# Designing an antibody Fv against CutA

The target is the cation tolerance protein CutA from Actinomycetes, or possibly one domain of it.

Target sequence: MTVHLVVTTATPDRKSGEQLAGSAVAARLAGTAQVVGPITSFFRHLGESGQGEEFNVTFKTTDARYAELEAHIIANHPWNKPEVTAVELVRGSADYLAWAEESTRRD

Starting Fv, numbered sequentially along each chain: VH: QVQLQESGPGLVKPSETLSLTCTVSGYSIKDALLWGWIRQPPGKGLEWIGSIVYTKLAVYNPSLKTRVTISVDTSKNQFSLKLSSVTAADTAVYYCARQDRSGSGARSRQRKAFDIWGQGTMVTVSS VL: QSALTQPPSASGSPGQSVTISCTGTSSDIGDNNYLSWYQQHPGKAPKLMIYEVSKRPSGVPDRFSGSKSGNTASLTVSGLQAEDEADYYCSSFLPGPRTVFGGGTKLTVL

This is the structural model for those sequences.
């Protein structure tokens, strides 16, 4: 049974988020991707508390493509250690999940 | 001290496969952002061939994509280049190079430049 | 597809300054801050001299400086020395990821 994932990162601006989303889909590393924002992120940076306007980027993919998607996000991301995390989709409509699996198939 | 060393046959016959290995010492291959192959024909400029990203994803120059494979062997701390169906136009010095992950904080910007290069190895395509 | 254009040669006398240009598109240069310069002596590997438009790695003298205006990146070598005679390549890091190089500039110290 195919394991489907929602993968998430955050970017400092909309342009870099759209670039990641578009390039991942074009490379068939994700079936769909979405840019949500602006958001207010709270974090620590260089030993200090900080906050900033960021953009959340989500990707729908399969476990089979996760390692390649992670590498793609890290390499094309402006930050050194960007957030790249995944949660499993426990349910979805059958037609969508079949389409998502086909859309992320290699070759 | 980080060192990269290219190795492989210096002479390859036309239509065969060029095969090179880059051995990395003083640094774990899995720690860099990416490892690249760059070539330079005699008297000409640098051309990026491709890279292996985070040891997981190979990306290639579109002009060479159909003939190139880049792979990694983390247990030997090596990455490799194969270029198929070679012609005289593939005669060049071949370099391997590293892009390190730079910056101390997670939200620090990446440098995105090749900071360490191998010495290069000449590959001649000839009968 | 992107291409970076450099003059094929540049020259200057010892102690003078020389500027090498690198021209591309807005996506290659104008809107892209991942611009680098490499120095290459004959028979040697390239050496990173400038990254992120104007930053120098440790060990690179401050007489090497980088800048950008519009779609043109520039490397300036001041106080020219005989050892600066080399080939210089600009480079742009693009989404994909991809790397593109300029055609190179041979710098001669007269």
């Amino acid at each position: 049974m195919t394991v489907h994932l929602v993968v998430t990162t955050a970017t400092p601006d909309r342009k870099s988020g759209e670039q990641l989303a578009g390039s991942a889909v074009a490379a068939r590393l994700a079936g769909t991707a979405q840019v949500v924002g602006p958001i207010t992120s709270f974090f620590r940076h260089l030993g200090e508390s900080g906050q900033g306007e960021e953009f959340n980027v989500t990707f729908k993919t399969t476990d089979a493509r996760y390692a390649e998607l992670e590498a793609h996000i890290i390499a094309n991301h402006p930050w050194n250690k960007p957030e790249v995390t995944a949660v499993e989709l426990v349910r979805g409509s059958a037609d969508y999940l079949a389409w998502a699996e086909e859309s992320t198939r290699r070759d | 001290q980080v060192q990269l060393q290219e190795s492989g046959p210096g002479l390859v016959k036309p239509s065969e496969t060029l095969s090179l290995t880059c051995t990395v010492s003083g640094y774990s291959i899995k720690d860099a952002l990416l490892w690249g192959w760059i070539r330079q024909p005699p008297g000409k400029g640098l051309e990026w061939i491709g890279s292996i990203v985070y040891t997981k994803l190979a990306v290639y120059n579109p002009s060479l994509k159909t003939r190139v494979t880049i792979s990694v062997d983390t247990s030997k701390n090596q990455f490799s280049l194969k270029l198929s169906s070679v012609t005289a136009a593939d005669t060049a010095v071949y370099y391997c190079a590293r892009q390190d992950r730079s910056g101390s904080g997670a939200r620090s910007r990446q440098r995105k430049a090749f900071d360490i290069w191998g010495q290069g190895t000449m590959v001649t395509v000839s009968s | 597809q992107s291409a970076l254009t450099q003059p094929p040669s540049a020259s200057g006398s010892p102690g003078q300054s020389v500027t090498i240009s690198c021209t591309g598109t807005s996506s290659d240069i104008g809107d892209n801050n991942y611009l680098s310069w490499y120095q290459q002596h004959p028979g040697k590997a390239p050496k990173l001299m400038i990254y992120e438009v104007s930053k120098r790695p440790s060990g690179v003298p401050d007489r090497f400086s980088g800048s950008k205006s519009g779609n043109t990146a520039s490397l300036t070598v001041s106080g020219l020395q005989a050892e600066d005679e080399a080939d210089y390549y600009c480079s742009s890091f693009l989404p994909g990821p991809r790397t593109v190089f300029g055609g190179g500039t041979k710098l001669t110290v007269l």

Every structure and binding effect here is computed, not measured, and reflects how a structure prediction model judges the interface.

## CDR-H3 and CDR-L3

We begin with H:Q110V, which is predicted to be neutral. (H: and L: mark the binder's heavy and light chains; unprefixed residues are the target's.) This CDR-H3 glutamine hydrogen-bonds to the backbone of I74, H77 and W79. Valine cannot, but it keeps the main-chain bond to P78 and the packing on W79 and N80, which may be enough. The starting design remains our incumbent, the best so far.

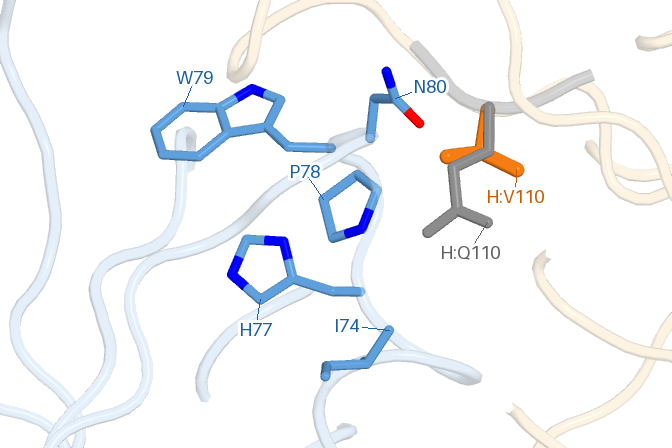
H:Q110V beside target I74 and H77 to N80, with the old side chain gray, the new one orange and the target blue. Only one of the repeated predictions is pictured each time, with dashes for its possible hydrogen bonds; the text follows the consensus of the predictions, so the two can differ.

Next is L:P97A in CDR-L3, and predicted affinity holds steady. Proline rests against helix residues A75 and N76. Alanine gives that up but bonds to N76 through its backbone, apparently an even trade. We keep proline.

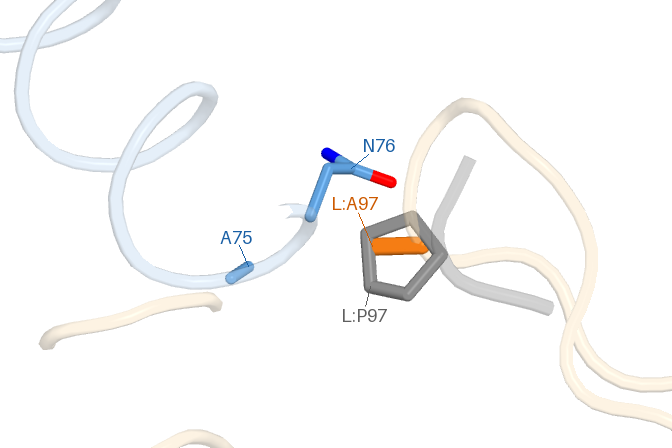
L:P97A with target A75 and N76.

H:A106S is predicted to be harmless. Alanine lies against K81 and makes main-chain bonds with N80 and K81, whereas serine only grazes that loop. Meanwhile H:L57 picks up A71 and the H:R107 backbone bonds to H45, perhaps in compensation. The incumbent stands.

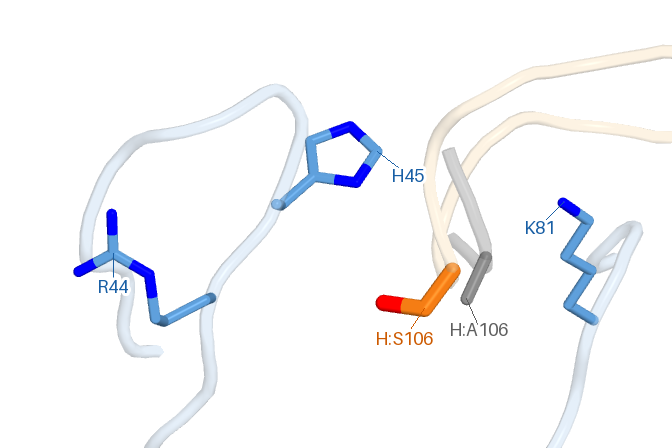
H:A106S with target R44, H45 and K81.

Now take H:R107K/H:Q110L/H:K112S/L:G96H, which underperforms in silico by a wide margin and is discarded. The model cannot place this variant reliably, so we can read only the old contacts. H:R107 lies against F43, H45 and W79 and forms a salt bridge with E54. H:Q110 and H:K112 bond to the target backbone, and the L:G96 backbone bonds to N76. Disturbing so many anchors together is plausibly too much, but we cannot blame any one mutation.

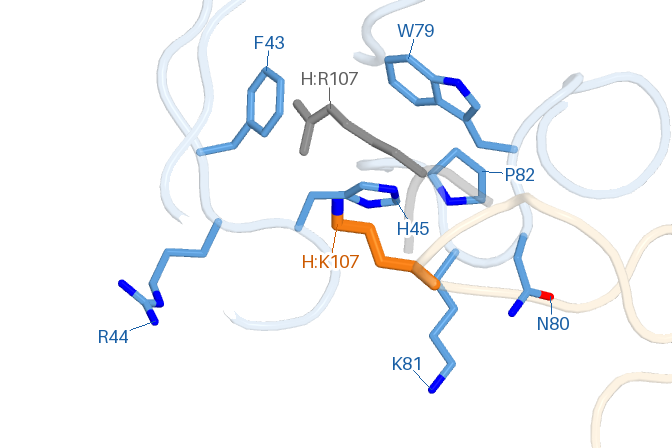
H:R107K, with the variant laid onto the earlier design's pose, near target F43 to H45 and W79 to P82.

With H:S104Y/H:R107M/H:S108F/L:P95T, predicted affinity is far lower, and again there is no trustworthy pose. In the incumbent, which stays, H:S104 brushes L46, H:S108 shares a main-chain bond with N80, and L:P95 rests on Q19. Methionine cannot pair with E54, and two new aromatic rings might crowd the loop. This variant and the previous one both replace H:R107, which makes it a suspect, though neither isolates it.

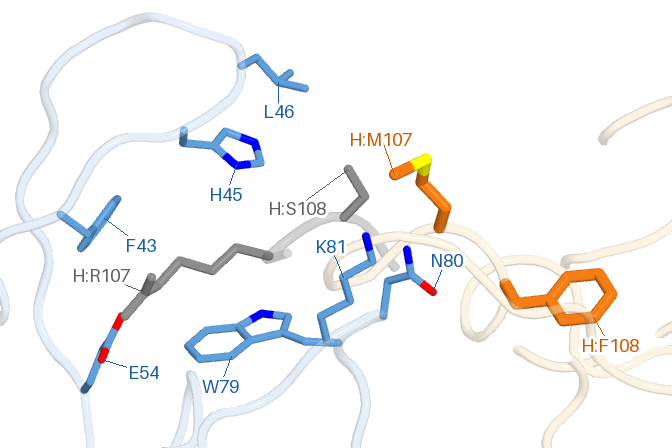
H:R107M/H:S108F, with the variant laid onto the earlier design's pose, near target F43, H45, L46, E54 and W79 to K81.

## CDR-H2, CDR-H1 and the surrounding loops

H:Y54I/H:G103F/H:R109Q/L:F93Y comes out level in silico. In CDR-H2, isoleucine covers A71 and I74 as tyrosine did, so the ring seems dispensable. H:F103 loses glycine's backbone bond to N80, while the new hydroxyl of L:Y93 reaches the backbone of A75. H:Q109, like the arginine, only skims P78. Gains and losses may cancel, and nothing is carried forward.

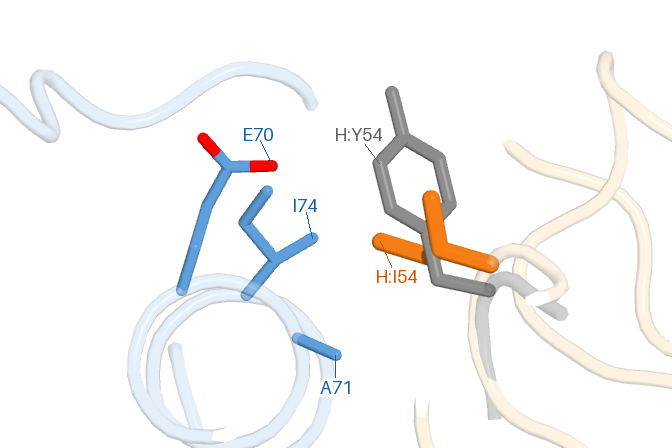
H:Y54I with target E70, A71 and I74.

L:D31N, in CDR-L1, is predicted to be neutral. Aspartate and asparagine both make only glancing contact with K15, which may be why the charge matters little. L:P95 also slips off Q19 at no evident cost. Aspartate stays.

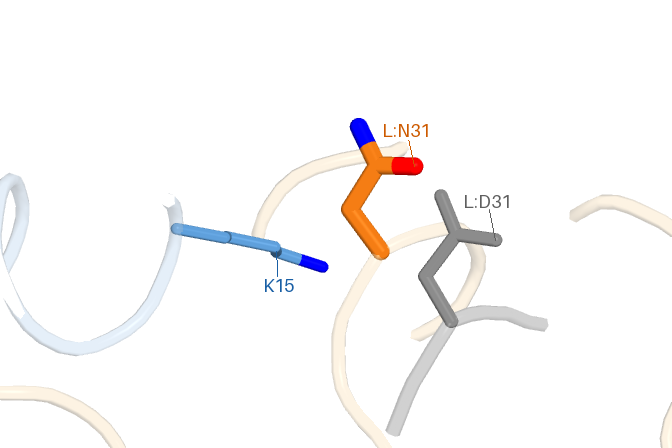
L:D31N with target K15.

In CDR-H1, H:L33Y leaves predicted affinity about where it was. Leucine sits on I74 and A75. The longer tyrosine keeps I74, leaves A75 and reaches N80, packing against it and bonding to its backbone. But H:R101 loses its own bond to that backbone, and H:Q110 stops packing on N80. Tyrosine seems to displace contacts more than add them, and it is not retained.

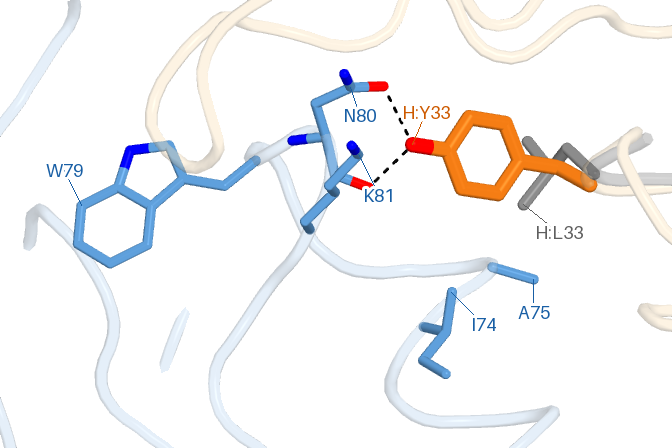
H:L33Y with target I74, A75 and W79 to K81.

For H:Y54R, predicted affinity is higher, and we have a new incumbent. Tyrosine touched A71 and I74, while arginine keeps only I74. Elsewhere the H:R107 backbone gains a bond to W79, and the packing of H:Q110 on N80 and L:P95 on Q19 drops away. A positive charge could suit the nearby E70, which would fit the lack of gain in the isoleucine variant. Yet H:R54 forms no salt bridge here, so the contacts do not really explain the result.

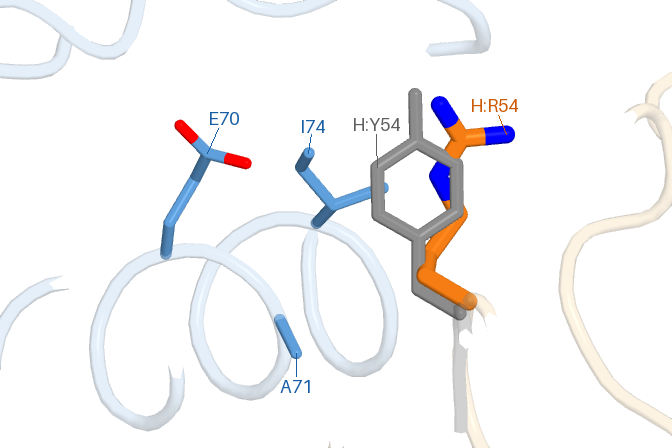
H:Y54R with target E70, A71 and I74.

On that background, H:K56V/H:R101K/H:R109P/L:P95I outperforms the incumbent in silico, and all four mutations are kept. Valine gives up the salt bridge from H:K56 to E70, and H:R54 takes it over. H:K101 loses arginine's packing and hydrogen bond at N80, and H:P109 remains marginal, near P78. In CDR-L3, where proline hardly reached Q19 and N76, isoleucine settles against both. That added nonpolar surface is an attractive explanation, but the credit belongs to the set.

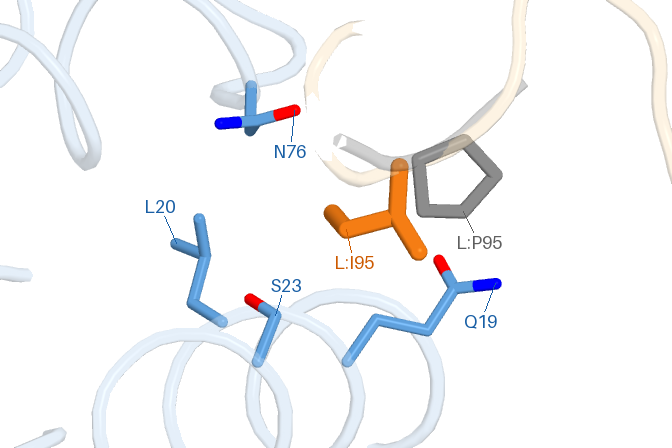
L:P95I with target Q19, L20, S23 and N76.

## Around target N80 and the adjoining helix

H:S104D is predicted to be harmless, without helping. Serine lightly touches L46, N80 and K81, and aspartate only K81. You might expect a salt bridge with that lysine, but none appears. We keep serine.

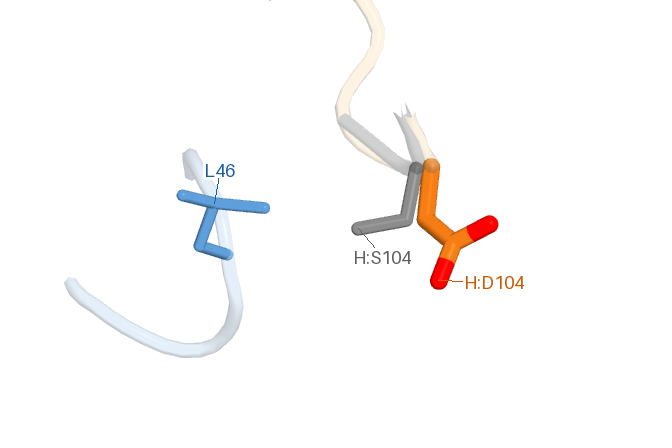
H:S104D with target L46.

H:S102Y likewise makes no real difference in silico. Serine bonds to N80 through its backbone, and tyrosine retains only a faint contact. N80 has several other partners in CDR-H3, which may make this one expendable. The incumbent is unchanged.

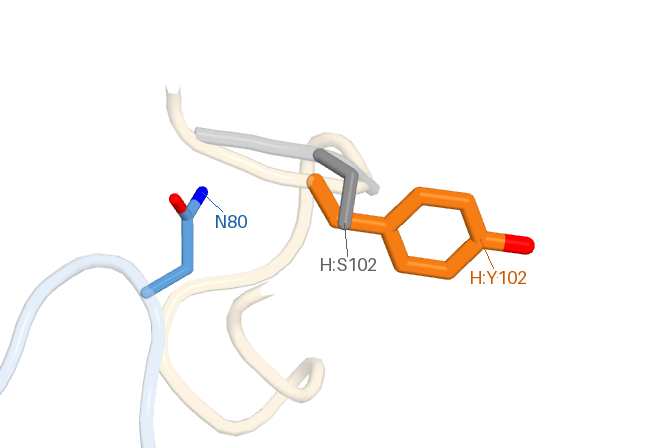
H:S102Y with target N80.

The combination H:S108G/H:A113D/L:P97A/L:T99F is predicted to be neutral. Glycine keeps the main-chain bond with N80 and adds another, while a further backbone bond to N80 shifts from H:G103 to H:G105. L:A97 again swaps packing for a bond to N76, and L:G96 loses one to H72. H:113 and L:99 have no lasting target contact before or after. This looks like a reshuffling of equivalent contacts, and none of it is adopted.

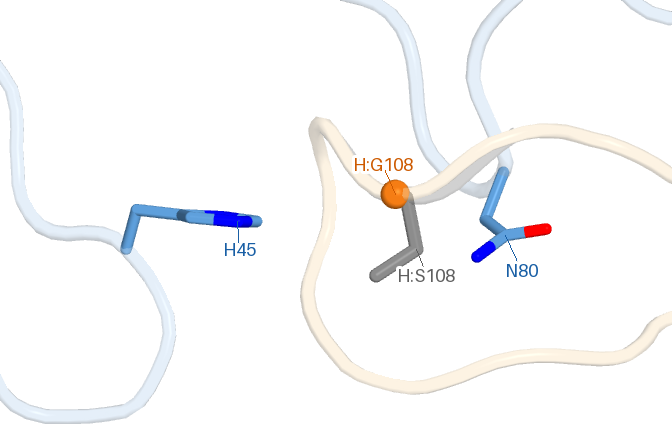
H:S108G with target H45 and N80.

H:L33I is predicted to be beneficial, and it becomes the incumbent. Leucine covered I74 and A75, whereas isoleucine covers only A75. Around it, H:K101 now packs on K81, and H:S102 and the H:G105 backbone gain bonds to N80, although H:R54 loses its salt bridge to E70. Recall that tyrosine here, on an earlier background, cost its neighbors contacts with N80. Perhaps a compact, branched side chain lets CDR-H3 settle more closely.

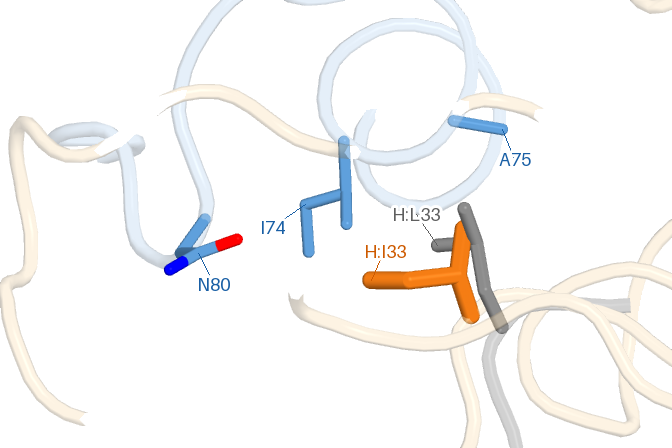
H:L33I with target I74, A75 and N80.

## The interface as a whole

The best design overall carries H:L33I/H:Y54R/H:K56V/H:R101K/H:R109P/L:P95I. Its predicted affinity is far higher than that of the starting Fv, and its interface is modelled with confidence.

Final sequence: VH: QVQLQESGPGLVKPSETLSLTCTVSGYSIKDAILWGWIRQPPGKGLEWIGSIVRTVLAVYNPSLKTRVTISVDTSKNQFSLKLSSVTAADTAVYYCARQDKSGSGARSPQRKAFDIWGQGTMVTVSS VL: QSALTQPPSASGSPGQSVTISCTGTSSDIGDNNYLSWYQQHPGKAPKLMIYEVSKRPSGVPDRFSGSKSGNTASLTVSGLQAEDEADYYCSSFLIGPRTVFGGGTKLTVL

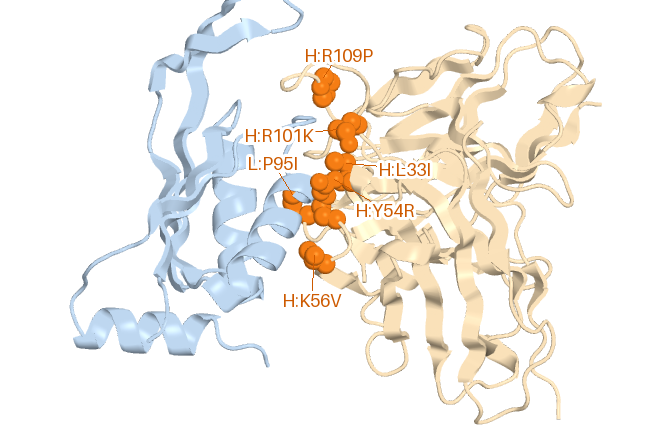
The final complex, with the target pale blue, the binder pale orange and side chains that differ from the start as orange spheres.

So what does CutA want? The predictions favor a CDR-H3 that follows the loop from H77 to K81, with small residues offering backbone bonds to N80, although individual bonds there appear replaceable. They favor keeping arginine at H:107, against F43, H45 and W79 and paired with E54, and lysine at H:112, bonded to the backbone of A75 and H77. Neither was tested alone. At H:110, valine serves about as well as glutamine.

Along the helix from E68 to N76, the predictions favor aliphatic packing: isoleucine at H:33, supported by H:V53, H:L57 and L:P97. Arginine is preferred at H:54, over A71 and I74, though a salt bridge to E70 is not required. Isoleucine at L:95, bridging Q19 and N76, is favored as part of a group.

They offer no reward for aromatic bulk at H:33 or H:102, or for a negative charge at H:104. Above all, they argue against replacing H:R107 together with its neighboring anchors.